# Side-chain swaps in a nanobody designed against ThiS

The target is the sulfur carrier protein ThiS from Bacillales.

Target sequence: MNIKVNEETMDVPADLKTIEDFRVHFNLAEKKAMIEHNEVALKPEEYEQTALAEGDQILVMRFVGGG

Starting nanobody, numbered sequentially along the chain: EVQLVESGGRLVRTGGSLRLSCAASGFTVSKHVMGWFRQAPGKEREVVAAILSYSSVTWHADFVKGRFTISRDNAKNTVYLQMNSLKPEDTAVYYCAAIAHSQVKELDVWFHYWGQGTQVTVSS

Predicted starting complex, target first:
Amino acid sequence: MNIKVNEETMDVPADLKTIEDFRVHFNLAEKKAMIEHNEVALKPEEYEQTALAEGDQILVMRFVGGG
Amino acid sequence: EVQLVESGGRLVRTGGSLRLSCAASGFTVSKHVMGWFRQAPGKEREVVAAILSYSSVTWHADFVKGRFTISRDNAKNTVYLQMNSLKPEDTAVYYCAAIAHSQVKELDVWFHYWGQGTQVTVSS
Repeated sequence: MNIKVNEETMDVPADLKTIEDFRVHFNLAEKKAMIEHNEVALKPEEYEQTALAEGDQILVMRFVGGG
Repeated sequence: EVQLVESGGRLVRTGGSLRLSCAASGFTVSKHVMGWFRQAPGKEREVVAAILSYSSVTWHADFVKGRFTISRDNAKNTVYLQMNSLKPEDTAVYYCAAIAHSQVKELDVWFHYWGQGTQVTVSS
């Protein structure tokens, strides 16, 4: 399955069904990262119910404070 | 030109409340990811909360667990941090920061604009 993540097109396992599955796959399940799905900012409670599909655009925002 | 000016930091007792303000000029806060950071003496600066551009979606660090709330007033072009149930560990300089939505490209968000900071001191 091809998706775009922060300006990069990548091929991910097709068994990733939701934005939560995406977050787990990329080790983003820590609470420092937020997701925009197809230009819509998602609340954390929406991750499990938001479908991931071919051609989706995902913007990941991991907040860093200093290193 | 872009400016972020924090205000509202002061001495408060443990258990007290405080609201910080961040007045922005030179850009529209609703089009930016806005964040609050803090730095205690001898520690690295750490992210406290963020509010996403074009939305009311917010993020808060675990160590503030429902005690702090970020909010935005688009009419005043201002971001707030409501701080409740303050602890001595919350003593730090608090910074407001911003990045334009269009400049969020990498997974790690490096904020481009920073305020001068406002001191919060929580006494026992």

All structures and effects described here are computational predictions, and none has been confirmed by experiment.

## Step 1: valine 33 to tryptophan

With valine 33 to tryptophan in CDR1, the modelled interface deteriorates sharply against the starting design, which is the initial reference. The valine rests against target Phe63, whereas the variant cannot be placed reliably on ThiS. The much larger indole ring may not fit the space beside that phenylalanine.

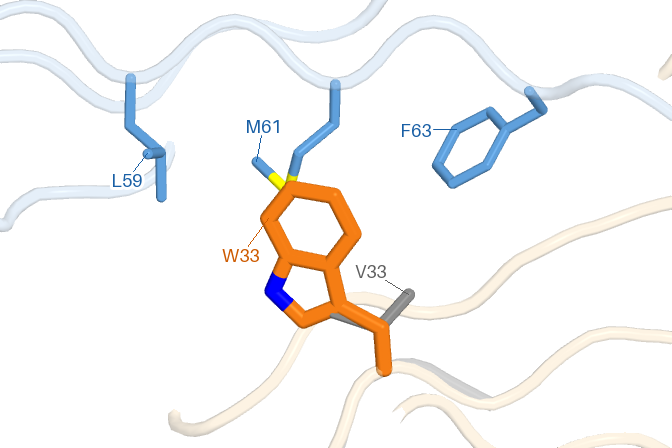
Valine 33 to tryptophan, overlaid on the reference pose, with the old side chain in gray, the new one in orange and target Leu59, Met61 and Phe63 in blue. These views use one predicted model apiece and draw its polar contacts as dashes; only those that persist from model to model count as bonds in the text.

## Step 2: lysine 105 to glycine

Swapping lysine 105 to glycine in CDR3 makes the modelled interface deteriorate severely. The lysine lies against target Glu7 and hydrogen-bonds through its backbone to target Asn6; with glycine, no dependable binding geometry emerges. Glycine could still make the backbone bond, so the likelier causes are the missing side chain or a more flexible loop.

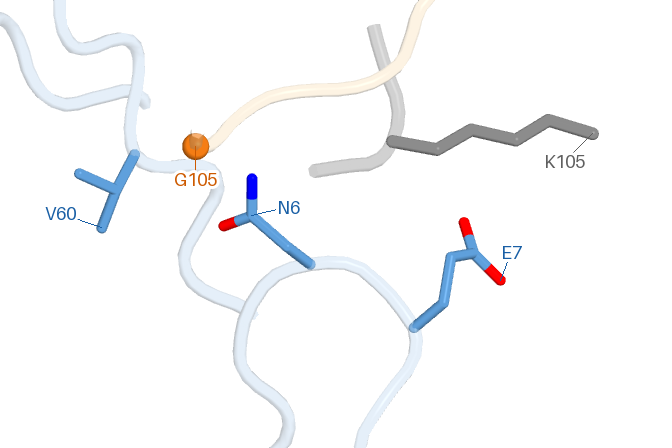
Lysine 105 to glycine, overlaid on the reference pose beside target Asn6, Glu7 and Val60.

## Step 3: valine 57 to lysine

The modelled interface deteriorates greatly on changing valine 57 to lysine in CDR2. Valine touches target Ala41 and Lys43, and the variant's position on the target is uncertain. A long, flexible chain may fail to reproduce the compact fit of valine, and its positive charge may be unwelcome near Lys43.

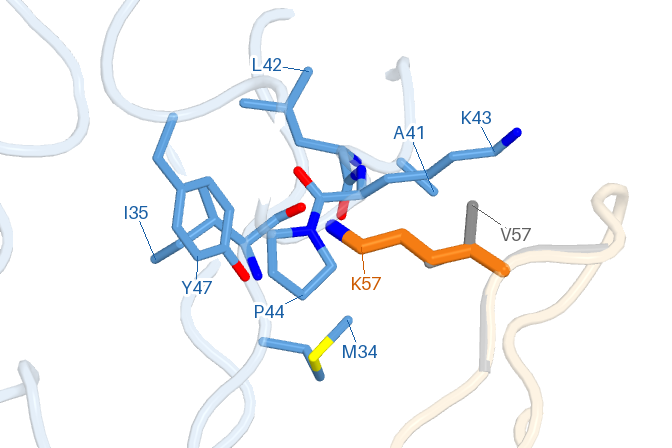
Valine 57 to lysine, superimposed on the reference pose among target residues including Met34, Ala41, Leu42 and Lys43.

## Step 4: valine 33 to glycine

This step takes valine 33 to glycine, and the modelled interface deteriorates steeply. The swap removes the side chain that meets target Phe63, and the prediction no longer settles on a complex. Lost nonpolar contact and a looser backbone could both contribute.

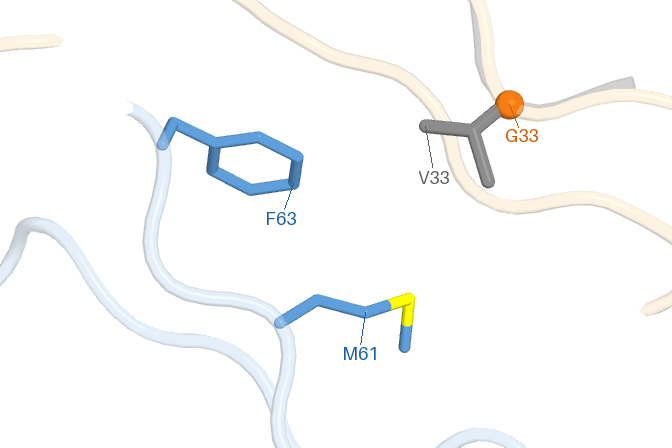
Valine 33 to glycine, overlaid on the reference pose with target Met61 and Phe63.

## Step 5: valine 57 to isoleucine

On swapping valine 57 to isoleucine, the modelled interface deteriorates sharply. Isoleucine keeps the branched, nonpolar character of the valine that sits against target Ala41 and Lys43, yet the variant has no trustworthy placement. The cost of a single added carbon suggests that this site is sensitive to shape even when charge is unchanged.

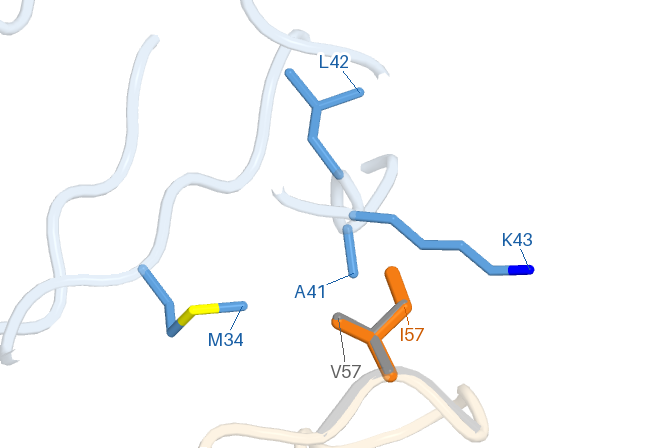
Valine 57 to isoleucine, superimposed on the reference pose near target Met34, Ala41, Leu42 and Lys43.

## Step 6: phenylalanine 111 to leucine

Changing phenylalanine 111 to leucine in CDR3 causes the modelled interface to deteriorate severely. In the reference this ring leans on target Phe63; with leucine, the arrangement of the partners is unresolved. Hydrophobicity alone appears insufficient, and the contact may need the reach or flat face of an aromatic ring.

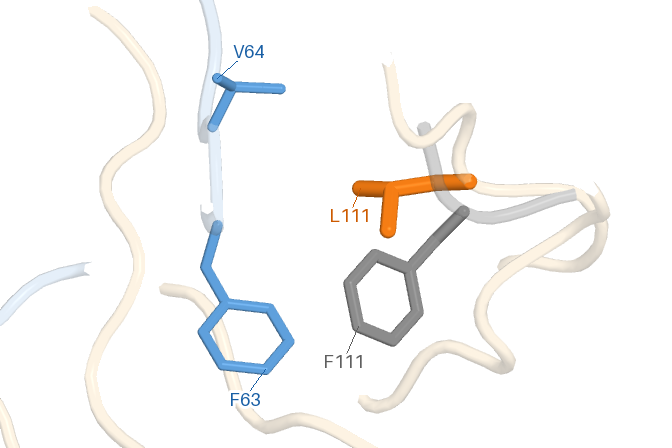
Phenylalanine 111 to leucine, overlaid on the reference pose beside target Phe63 and Val64.

## Step 7: leucine 52 to glutamine

The modelled interface deteriorates with leucine 52 to glutamine in CDR2. Leucine contacts target Ala41, Met61 and Phe63. Glutamine keeps Ala41 and Met61, reaches target Met34 and hydrogen-bonds to target Glu36, but it gives up Phe63, as does binder Val109. The new polar bond apparently does not repay the loss of nonpolar packing around that ring.

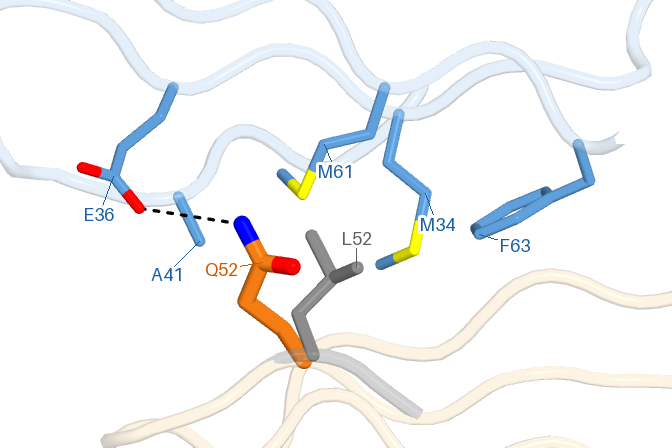
Leucine 52 to glutamine, with target Met34, Glu36, Ala41, Met61 and Phe63.

## Step 8: valine 33 to alanine

When the swap is valine 33 to alanine, the modelled interface deteriorates greatly. Alanine lacks the branches that valine offers target Phe63, and no reliable complex is predicted. Since alanine does not loosen the backbone as glycine does, missing side-chain volume becomes the simpler explanation for both small residues.

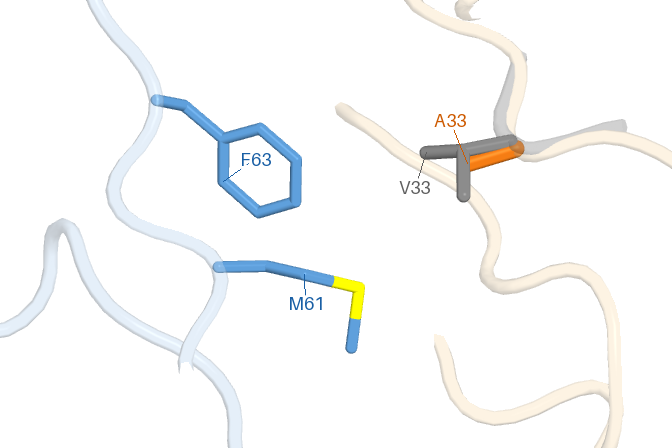
Valine 33 to alanine, superimposed on the reference pose with target Met61 and Phe63.

## Step 9: valine 33 to phenylalanine

Taking valine 33 to phenylalanine makes the modelled interface deteriorate steeply. A ring here could in principle stack with target Phe63, but the variant finds no well-defined position. With both larger and smaller replacements faring badly, the space beside Phe63 seems closely matched to valine.

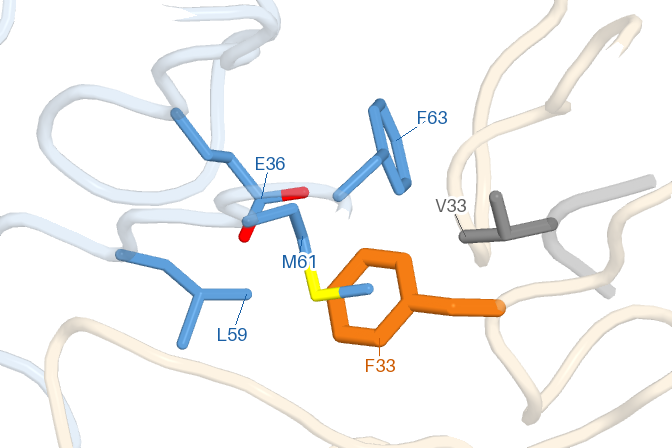
Valine 33 to phenylalanine, near target Glu36, Leu59, Met61 and Phe63.

## Step 10: aspartate 108 to arginine

With aspartate 108 to arginine in CDR3, the modelled interface deteriorates sharply. Aspartate forms a salt bridge with target Arg62 and touches target Val64, while the variant's docking is too uncertain to assign contacts. Reversing the charge probably turns attraction to Arg62 into repulsion.

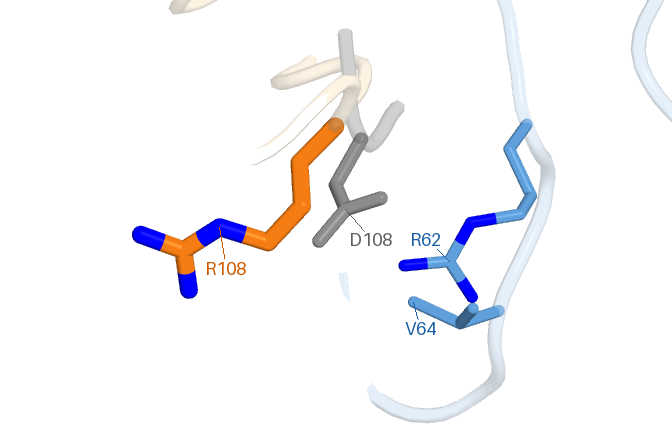
Aspartate 108 to arginine, beside target Arg62 and Val64.

## Step 11: leucine 107 to isoleucine

On swapping leucine 107 to isoleucine in CDR3, the modelled interface improves, and this variant becomes the reference. Both residues lie against target Val60 and share a main-chain hydrogen bond with target Arg62, so the contacts do not explain the gain. One possibility is that isoleucine, which branches next to the backbone, favors the extended conformation suited to such pairing.

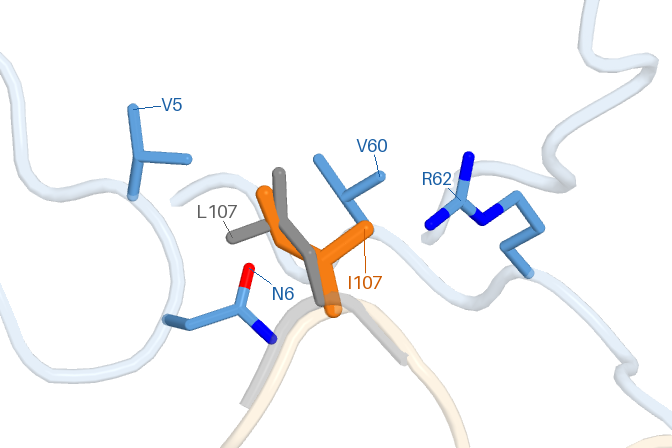
Leucine 107 to isoleucine, with target Val5, Asn6, Val60 and Arg62.

## Step 12: valine 109 to tryptophan

This step changes valine 109 to tryptophan in CDR3, and the modelled interface deteriorates severely against the new reference. Valine sits against target Met61 and Phe63 while its backbone bonds to that of target Arg62. The variant cannot be positioned with confidence, perhaps because the indole is too bulky to let the backbones approach.

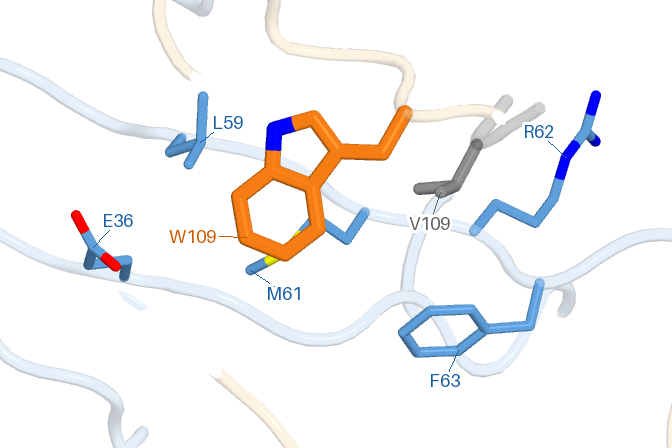
Valine 109 to tryptophan, overlaid on the reference pose with target Glu36, Leu59, Met61, Arg62 and Phe63.

## Step 13: lysine 31 to threonine

The modelled interface improves with lysine 31 to threonine in the binder's CDR1, and the swap joins Ile107 in the reference. Neither residue is in sustained contact with ThiS. Elsewhere, binder Asp62 comes against target Lys32, and binder His101 loses its contact with target Leu59. The benefit is presumably indirect, and these shifts do not establish its cause.

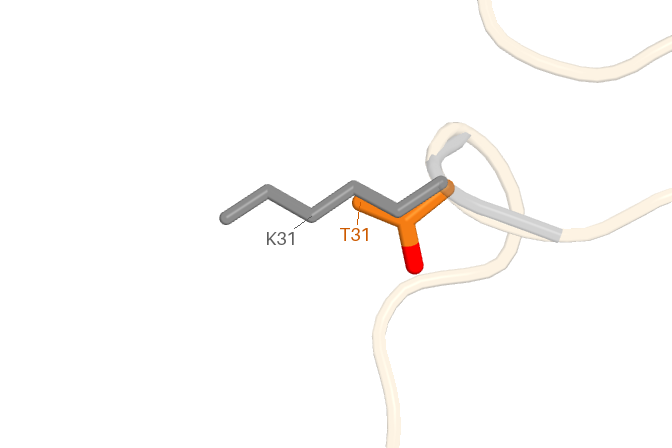
Lysine 31 to threonine, with no target residue near enough to be shown.

## Step 14: valine 109 to tyrosine

Swapping valine 109 to tyrosine makes the modelled interface deteriorate greatly. Tyrosine touches target Met61 and Arg62 but loses the backbone hydrogen bond to Arg62 and the contact with target Phe63.

The changes spread along the binder: Val33 leaves target Phe63, Val47 leaves target Val64, and Asp62 leaves target Lys32. In exchange, binder Phe37 meets Val64, and binder Val47 and Trp59 meet Lys32. Together with the tryptophan result, this suggests that a large ring at position 109 disturbs how the nanobody is seated.

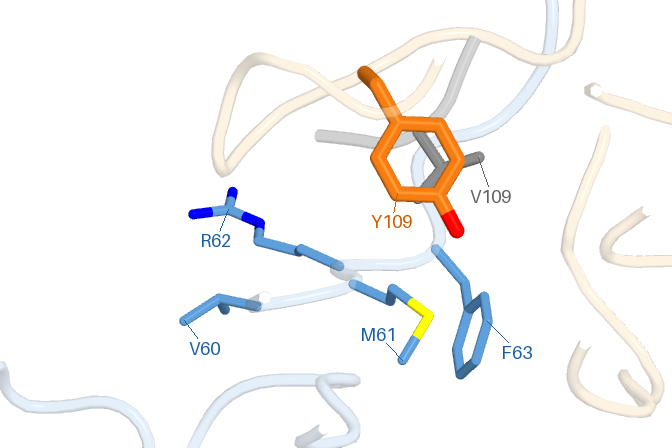
Valine 109 to tyrosine, alongside target Val60, Met61, Arg62 and Phe63.

## Step 15: tryptophan 110 to glutamate

Changing tryptophan 110 to glutamate in CDR3 leaves the modelled interface essentially unchanged, so the reference is kept. Tryptophan covers Val64, Gly66 and Gly67 in the target's C-terminal tail, whereas glutamate makes no lasting contact. Binder Arg45 gains a main-chain hydrogen bond with Gly66, and binder Asp62 no longer rests on target Lys32. The indole seems dispensable, possibly because the new backbone bond offsets its loss.

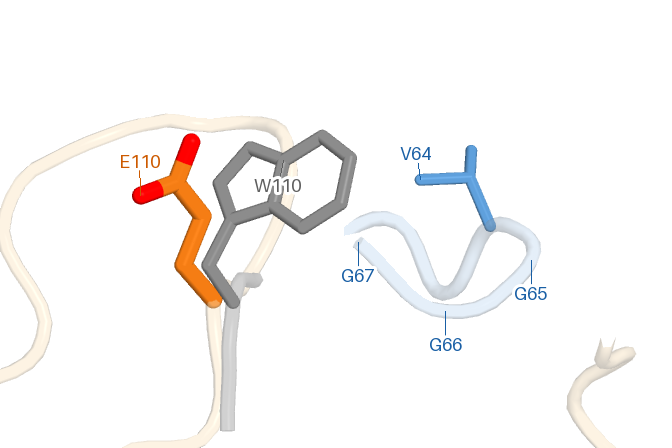
Tryptophan 110 to glutamate, near target Val64, Gly65, Gly66 and Gly67.

## Step 16: isoleucine 107 to phenylalanine

With isoleucine 107 to phenylalanine, the modelled interface deteriorates steeply. Isoleucine contacts target Val60 and pairs with the backbone of target Arg62, but the variant yields no credible docked arrangement. Because the site accepts both leucine and isoleucine, the likely problem is the size and rigidity of the ring.

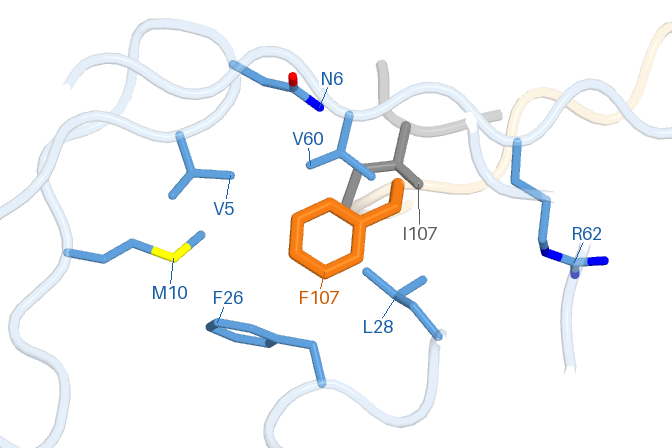
Isoleucine 107 to phenylalanine, among target residues including Val5, Phe26, Leu28, Val60 and Arg62.

## Step 17: valine 57 to glutamate

The modelled interface deteriorates severely on taking valine 57 to glutamate. In the current reference, valine touches target Ala41, Leu42 and Lys43; glutamate retains only Ala41 and Lys43 and forms no salt bridge with the lysine. Binder Leu52 also parts from Ala41, and binder Asp62 from target Lys32. With lysine, glutamate and isoleucine all disfavored, the site appears to depend on valine's compact nonpolar shape.

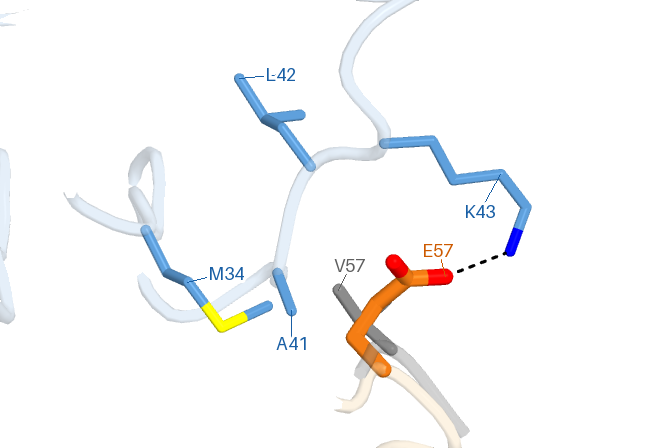
Valine 57 to glutamate, with target Met34, Ala41, Leu42 and Lys43.

## Step 18: tryptophan 110 to glutamine

When the swap is tryptophan 110 to glutamine, the modelled interface improves, and the variant becomes the reference. Where tryptophan lies across target Val64, Gly66 and Gly67, glutamine only grazes Gly67. Binder Val47 gains a main-chain hydrogen bond with target Gly65, while packing is lost between binder Phe37 and Gly65 and between binder Asp62 and target Lys32.

Removing the indole may free the target's tail to pair with the framework backbone, as it also does in the glutamate variant. The contacts leave open why glutamine does better, although a neutral side chain would avoid repelling the target's terminal carboxylate.

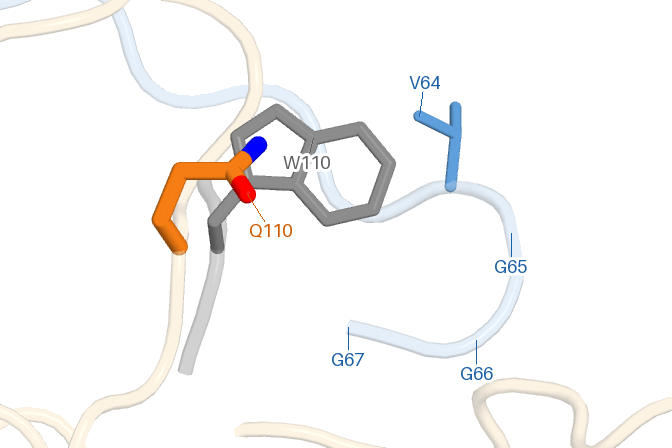
Tryptophan 110 to glutamine, beside target Val64, Gly65, Gly66 and Gly67.

## The resulting design

The best design combines leucine 107 to isoleucine, lysine 31 to threonine and tryptophan 110 to glutamine. Relative to the start, its modelled interface improves greatly, and it is predicted with confidence.

Final sequence: EVQLVESGGRLVRTGGSLRLSCAASGFTVSTHVMGWFRQAPGKEREVVAAILSYSSVTWHADFVKGRFTISRDNAKNTVYLQMNSLKPEDTAVYYCAAIAHSQVKEIDVQFHYWGQGTQVTVSS

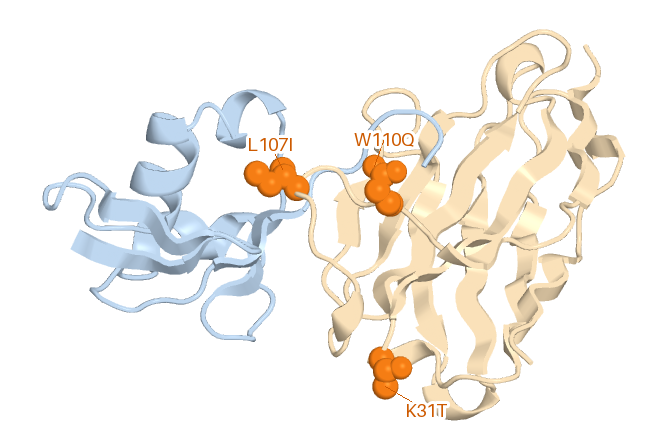
The whole final complex, with ThiS in pale blue, the nanobody in pale orange and its swapped side chains Thr31, Ile107 and Gln110 as orange spheres.

## What ThiS wants from a binder

The predictions favor a closely fitted nonpolar surround for target Phe63, supplied by binder Val33, Val47, Ala50, Leu52, Trp59, Val109 and Phe111. Among the residues compared, they prefer valine at positions 33 and 109, leucine at 52 and phenylalanine at 111. They also favor a compact valine at binder position 57, against the target loop from Ala41 to Lys43.

Along CDR3, the favored arrangement has Ile107 and Val109 bonded to the backbone of target Arg62, with the branched aliphatic side chain at 107 against target Val60. Charges are complementary in the final model, where binder Asp108, Lys105 and Asp62 form salt bridges with target Arg62, Glu7 and Lys32, respectively. The target's glycine-rich tail is held by the backbones of binder Arg45, Val47 and Phe111, and neutral, polar glutamine is preferred nearby at 110. Threonine is preferred to lysine at binder position 31 without a steady contact of its own.

For predicted binding, the changes to avoid are aromatic bulk at binder positions 33, 107 and 109, smaller side chains at 33, 105 and 111, a polar amide at 52, extra length or charge at 57, and a positive charge at 108.